# Tuning a minibinder against the ribonuclease P protein

The target is the ribonuclease P protein component from Planctomycetia.

Target sequence: MTDNRFPPQRRLRSREDFAIFYADHLHAADEVLVLLARRNGRDVTRLGLSVSRKVGNAVERNRWKRRLREVFRQCQADLPPGLDLVIRPRKGAACDYHAIRRSLLPLVRRAARKLQHASK

Starting minibinder: MKKLSEEQKKFLEEEYEEAMKGLVAFMREVAKGDPEKEKKVEEFLKMSPKEKVETAKKFVDKVAESGKVSKEIIDTLQIMADLVEEYYEEILKQ

The predicted pose of the binder on its target:
Amino acid sequence: MTDNRFPPQRRLRSREDFAIFYADHLHAADEVLVLLARRNGRDVTRLGLSVSRKVGNAVERNRWKRRLREVFRQCQADLPPGLDLVIRPRKGAACDYHAIRRSLLPLVRRAARKLQHASK
Amino acid sequence: MKKLSEEQKKFLEEEYEEAMKGLVAFMREVAKGDPEKEKKVEEFLKMSPKEKVETAKKFVDKVAESGKVSKEIIDTLQIMADLVEEYYEEILKQ
């Protein structure tokens, strides 16, 4: 018997609710990647990976990790400095260098704009 | 085979700590006013690292299925659970 124990009428839909639980990170997503980003107070941008077991077995997950790191390394000079990024491939996304690259650059720019507005 | 650098390990640990705090805070909010759920949060805190990974992932799946939480929050919770798993796999399990 499924029991829905989620609190009734509790609305966790706004950015203010988001700030309670993971306060410094801002979200951007497209059909390939989900990105969380925050300012890190450093002069370099750092990358963390969130590769779910749902993308496949250990071989497939490691392929994803290698490809994501490769794209980041190749794009790093084109990215704003001073960000901590965590990226997650979406379910069903192809592990393809060019698709990932086309996703990453606009997502980081979008998150950077949100971070500028949030700091105001 | 591939080892994380010391800087990468430090970053993963930082992200893991924030992710775990966020997951627990969210679990407590869901449990607020429900003694049975509050007890489950306390049990979660006592779990082994491996049990925490599996429990966190199941919890996030339930939240995603509920339809009561925005896509942005679901995405964030999924990343948090993945970071807890990554920290276990790369740091604690080693």

All structures and binding effects described here are computed predictions, and none has been measured.

## Helices 1 and 3

The first mutant, E54→Q in the binder's helix 3, is level with the starting design by the score. E54 forms a salt bridge with target R53, whereas glutamine, similar in shape but uncharged, finds no lasting partner. Binder K68 also loses touch with target F6. The salt bridge appears to add little, and the starting design remains the incumbent, the best so far and the base for the next change.

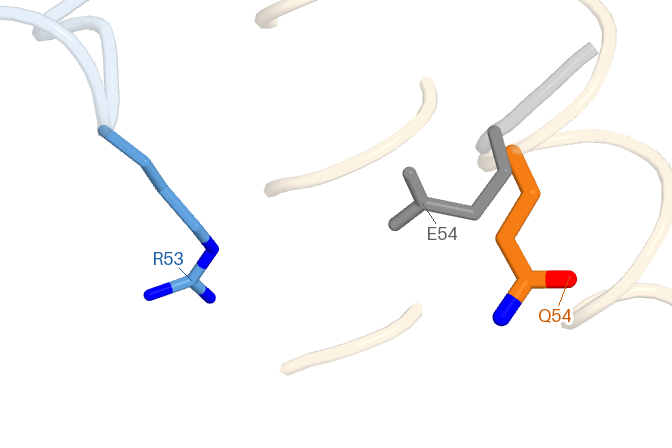
E54→Q near target R53, with the old side chain in gray, the new one in orange and target residues in blue. Here and below, any dashes link polar atoms that lie close in one sampled model; the text follows the consensus of the predictions, so the two can differ.

With E7→F in helix 1, the binder is predicted to bind far more weakly. The glutamate's salt bridge to target R42 gives way to a ring resting against target R46. The whole binder shifts, and its distant D82 stops packing against target S52. Either the missing charge or the added bulk could be responsible, and E7 stays.

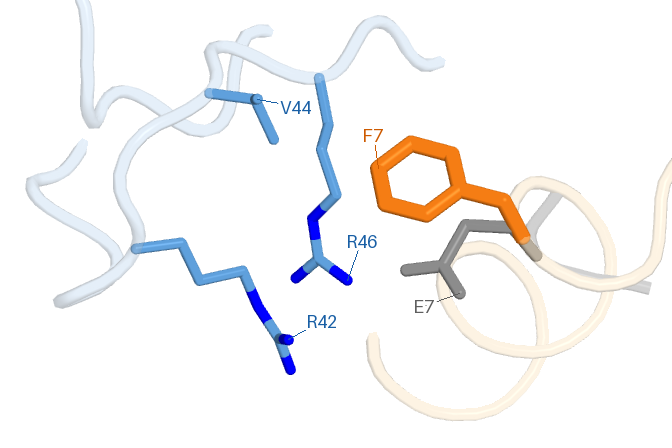
E7→F with target R42, V44 and R46.

Further along helix 1, F26→A leaves predicted binding about the same. The phenylalanine lies against a hydrophobic patch formed by target F6, L12 and F21. Alanine touches target F18 instead, and binder V30, K68 and V69 all come away from target F6. A large ring looks well suited to this patch, yet it is apparently dispensable. With nothing gained, the incumbent keeps F26.

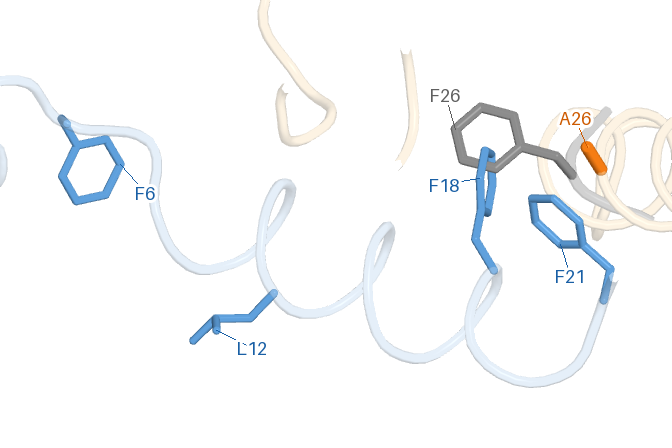
F26→A among target F6, L12, F18 and F21.

## Helices 3 and 4, around the target's S50 loop

E90→R, in helix 4, is inferior by the score. The glutamate only grazes target K65, but arginine brings a positive charge close to target R69, so repulsion is a likely cause. Elsewhere, binder E29 and E54 lose their salt bridges to target R10 and R53, respectively. The change is dropped.

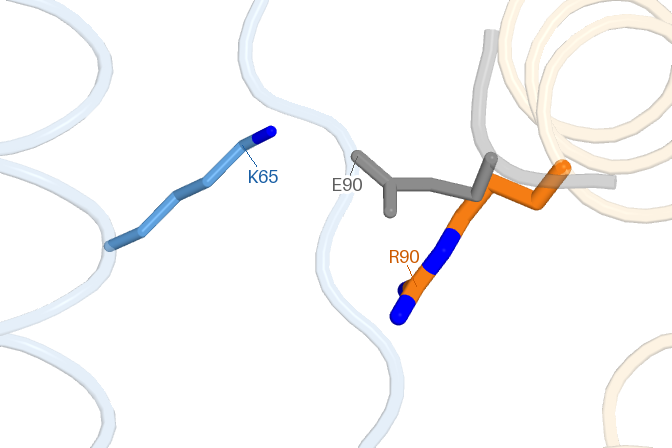
E90→R beside target K65.

One helical turn earlier, E86→L gives a mutant that is predicted to bind more tightly. It trades a salt bridge with target K65 for packing against target S50, and binder D82 gains a hydrogen bond to target S52. The gain comes despite other losses, including the salt bridges from binder E29 to target R10 and from binder E72 to target R15. Leucine probably covers this surface more easily than glutamate, which must shed tightly held water to pack closely. This mutant becomes the incumbent.

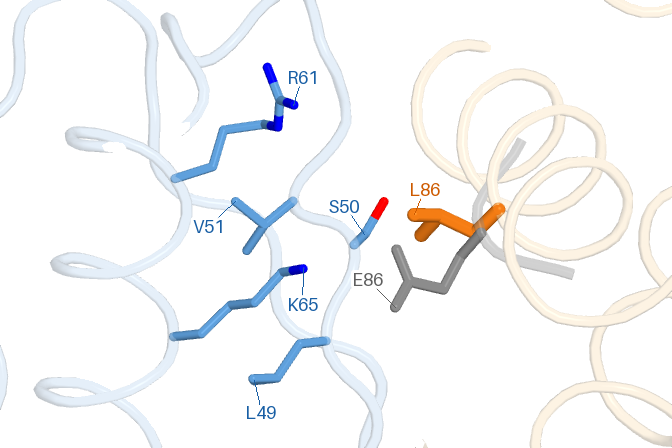
E86→L with target L49, S50, V51, R61 and K65.

On that background, K57→Y in helix 3 is superior by the score. The lysine lies along target K54 with its charge close to target R53, an awkward place for a positive group. Tyrosine packs against both and makes a hydrogen bond to target S52, although binder E85 loses its salt bridge with target R53. Less repulsion, broader packing and the new bond may all contribute. The new incumbent carries both Y57 and L86.

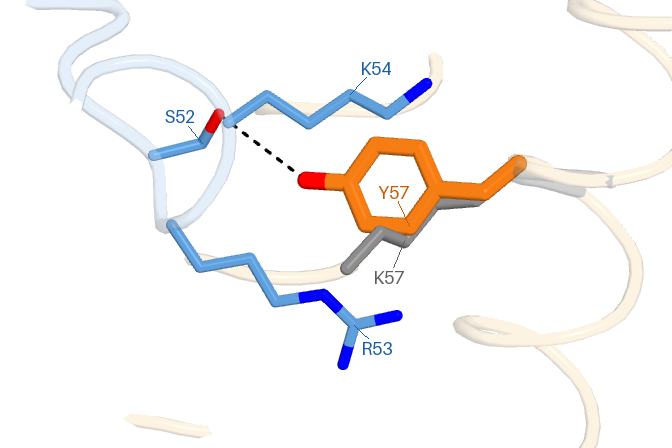
K57→Y next to target S52, R53 and K54.

## Helix 1 against the target's strands

The score is essentially unmoved by F11→L in helix 1. Phenylalanine spreads across target R46, L47, G48 and D84, while leucine reaches only R46. A smaller hydrophobic side chain seems to be enough here, but it offers no advantage, so F11 is retained.

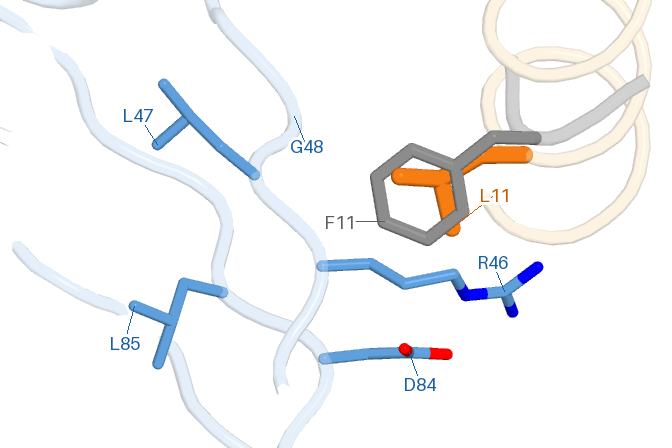
F11→L with target R46, L47, G48, D84 and L85.

At the same position, the F11→E mutant is predicted to bind much more weakly. Glutamate replaces the ring's packing with a salt bridge to target R46, and nearby binder E15 loses its own bridge to target R38. Since leucine is tolerated, the likely requirement is nonpolar cover for this part of the sheet, which a charge pair does not supply. The incumbent stands.

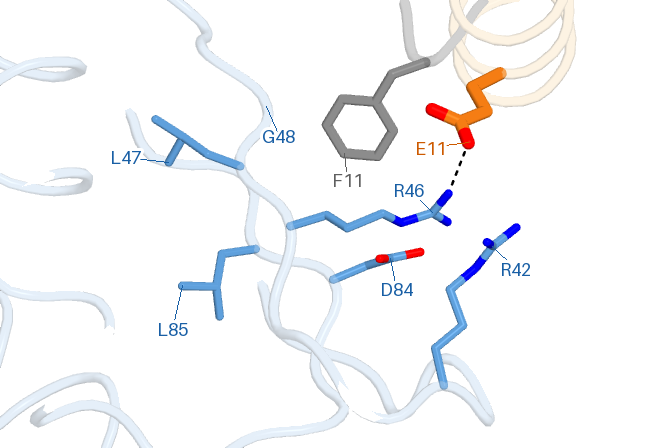
F11→E with target residues including R42, R46, L47 and D84.

## Along helix 4

Reversing a charge with E85→K makes the design far inferior by the score. E85 lies against target R53 and accepts a hydrogen bond from its backbone. Lysine cannot accept that bond and settles on nothing. Binder Y57 also loses its hold on target S52 and R53, and binder E54 its salt bridge to R53. A positive charge plausibly disturbs the whole fit around this basic stretch, and the change is discarded.

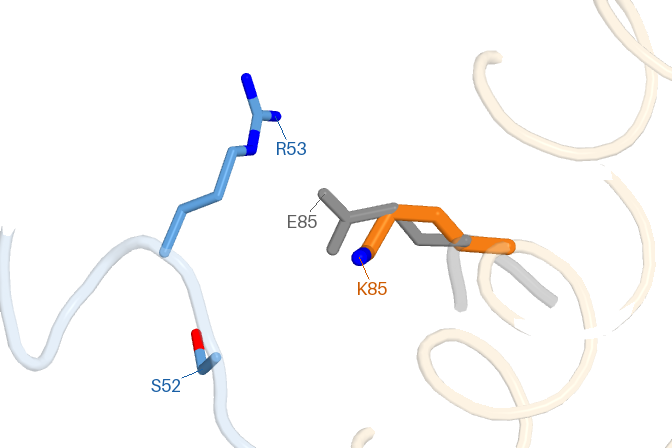
E85→K near target S52 and R53.

Near the start of the same helix, E72→K is expected to make the binder bind far more weakly. The glutamate rests against target H27, whereas lysine has no stable contact. The binder moves to a different pose, in which its A25 leaves target F21 and its K2 approaches the like charge of target R73. Adding positive charge opposite an arginine-rich target may be what unsettles it. E72 is kept.

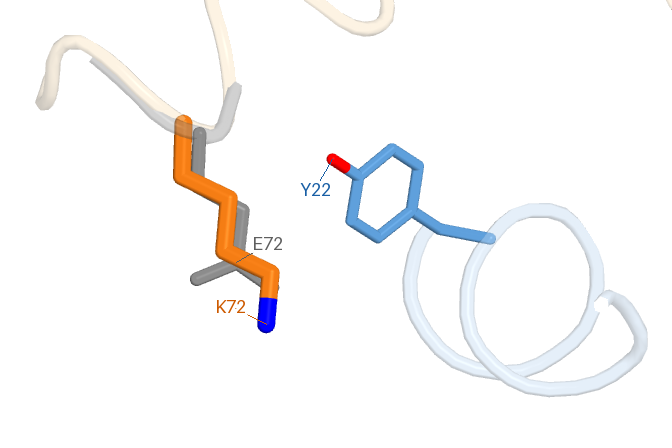
E72→K near target Y22, with the old binder superimposed on the new pose.

## The N-terminus and the faces of helices 1 and 4

M1→L, at the binder's N-terminal tip, makes no real difference to predicted binding. Methionine has no consistent contact with the target, and leucine merely brushes target R69. The position seems too peripheral for a conservative swap to matter, and M1 remains.

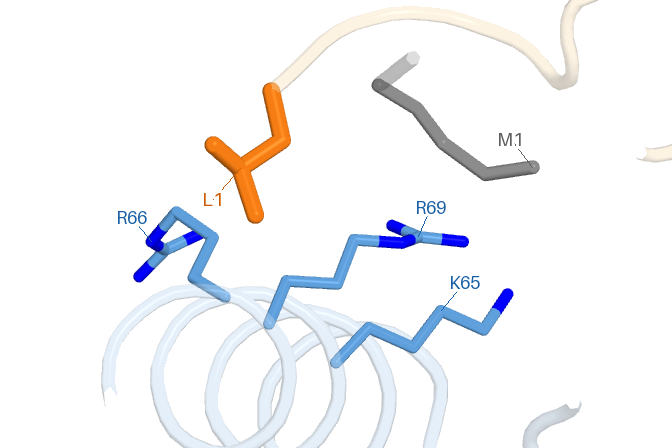
M1→L with target K65, R66 and R69, the old binder overlaid on the new pose.

The helix 4 change Q78→D is inferior to the incumbent by the score. Both side chains lie against target R88, and the new negative charge forms no salt bridge with it. The contacts do not explain the loss, although aspartate's generally poor fit within helices is one possibility. Q78 stays in place.

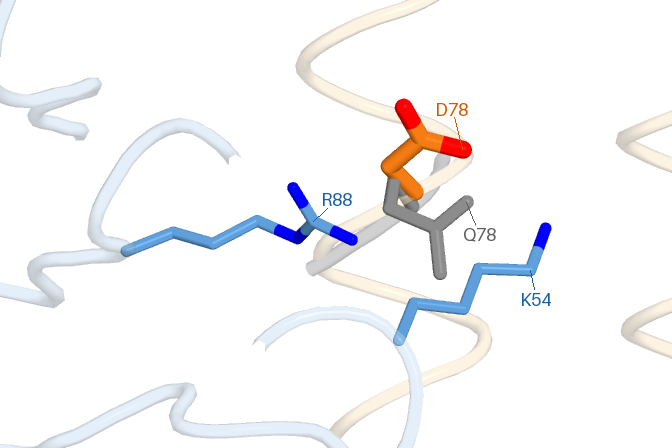
Q78→D beside target K54 and R88.

Back in helix 1, F26→Y ties with the incumbent by the score. In this background the phenylalanine touches target L12, F18 and F21, and tyrosine keeps only F18. Binder K68 also slips off target F6. As with alanine, reduced packing on this patch has little apparent cost. The change is not adopted.

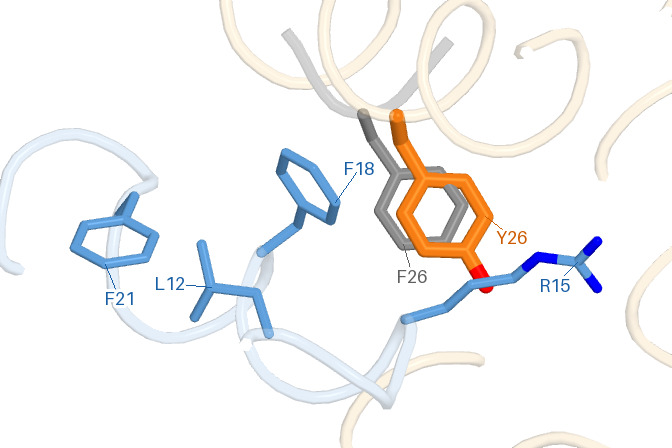
F26→Y among target L12, R15, F18 and F21.

With E72→Q in helix 4, the design is predicted to bind more weakly. Glutamine sits against target H27 just as glutamate does, so direct contacts offer no explanation. Taken with lysine, however, it suggests a trend: negative is best, neutral is worse and positive is far worse. Longer-range attraction to the basic target would fit that order. The incumbent again keeps E72.

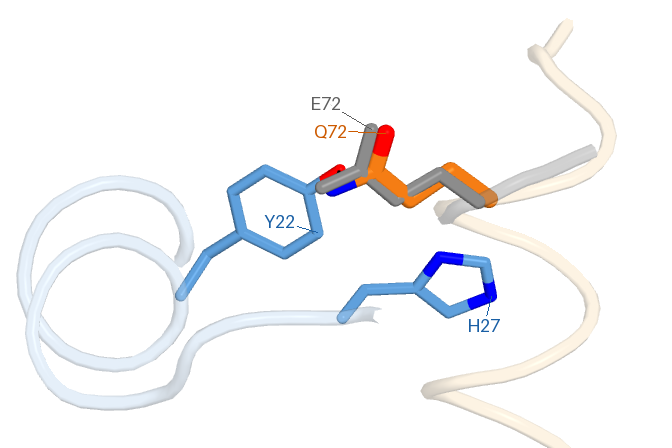
E72→Q with target Y22 and H27.

## Helix 4 beside target residues 49 to 53

The L86→Q mutant comes out inferior by the score. Leucine packs against target S50 and V51, while glutamine makes a hydrogen bond to the backbone of target L49. Farther off, binder E15 loses its contacts with target R38 and V86, and binder F26, V63 and V69 move onto target F6. Leucine has now outperformed both a charged and a neutral polar residue, which suggests that its hydrophobic character matters beyond the removal of a charge. L86 is retained.

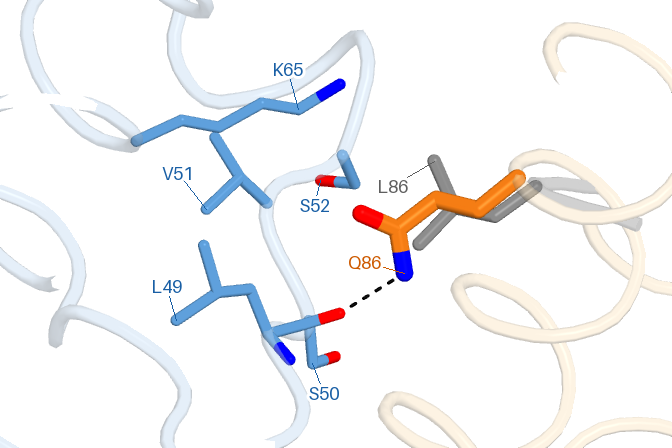
L86→Q with target L49, S50, V51, S52 and K65.

Next door, E85→F is predicted to bind about as tightly as the incumbent. The ring gives up the backbone hydrogen bond to target R53 but still packs against that residue and also reaches target R61. The pose adjusts: binder Y57 switches its hydrogen bond from target S52 to the R53 backbone, and binder E89 pairs with target R61. An acid is evidently optional at position 85, so lysine's trouble probably lies in its positive charge and lost packing. The incumbent is unchanged.

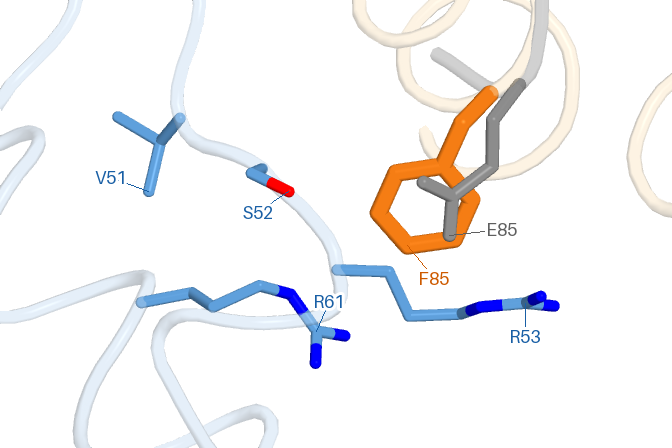
E85→F with target V51, S52, R53 and R61.

## The whole interface

The best design overall carries K57→Y and E86→L. It is far superior to the starting design by the score, and its interface is predicted with confidence.

Final sequence: MKKLSEEQKKFLEEEYEEAMKGLVAFMREVAKGDPEKEKKVEEFLKMSPKEKVETAYKFVDKVAESGKVSKEIIDTLQIMADLVELYYEEILKQ

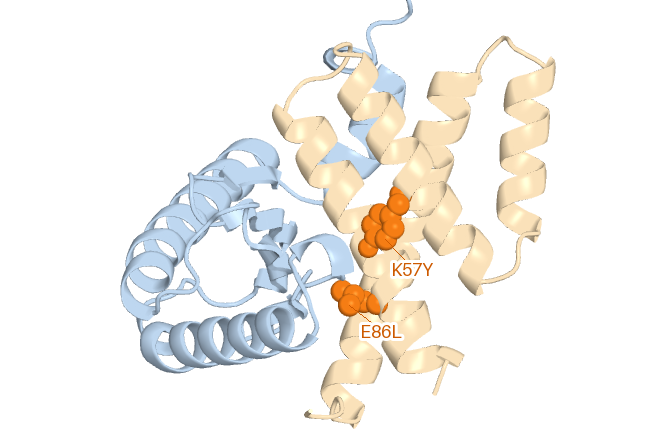
The final complex, with the target in pale blue, the binder in pale orange and the side chains that differ from the start as orange spheres.

The predictions favor a binder that fits closely around target S50 to K54. At binder position 86 they prefer hydrophobic leucine to glutamate or glutamine. At 57 they prefer tyrosine to lysine, probably because an uncharged ring can lie against basic side chains while offering a hydrogen bond. Position 85 does well with either glutamate or phenylalanine, both of which pack against target R53.

Helix 4 carries much of the remaining interface. Binder D75 bonds with target H27 and R90, binder I79 sits against target V34, L36, S50 and R88, and binder D82 bonds with target S50, S52 and R88. These positions are never varied, so their value is inferred from the model alone. In the same helix, the predictions favor an acid at 72 and glutamine over aspartate at 78. In helix 1, they favor a hydrophobic residue at 11 and glutamate over phenylalanine at 7, while binder positions 1, 26 and 54 tolerate the changes tried.

The main thing to avoid is new positive charge facing this basic target, which weakens predicted binding at binder positions 72, 85 and 90. Adding acids indiscriminately is disfavored too: at 11 and 86, the predictions prefer nonpolar packing even though glutamate can form a salt bridge there.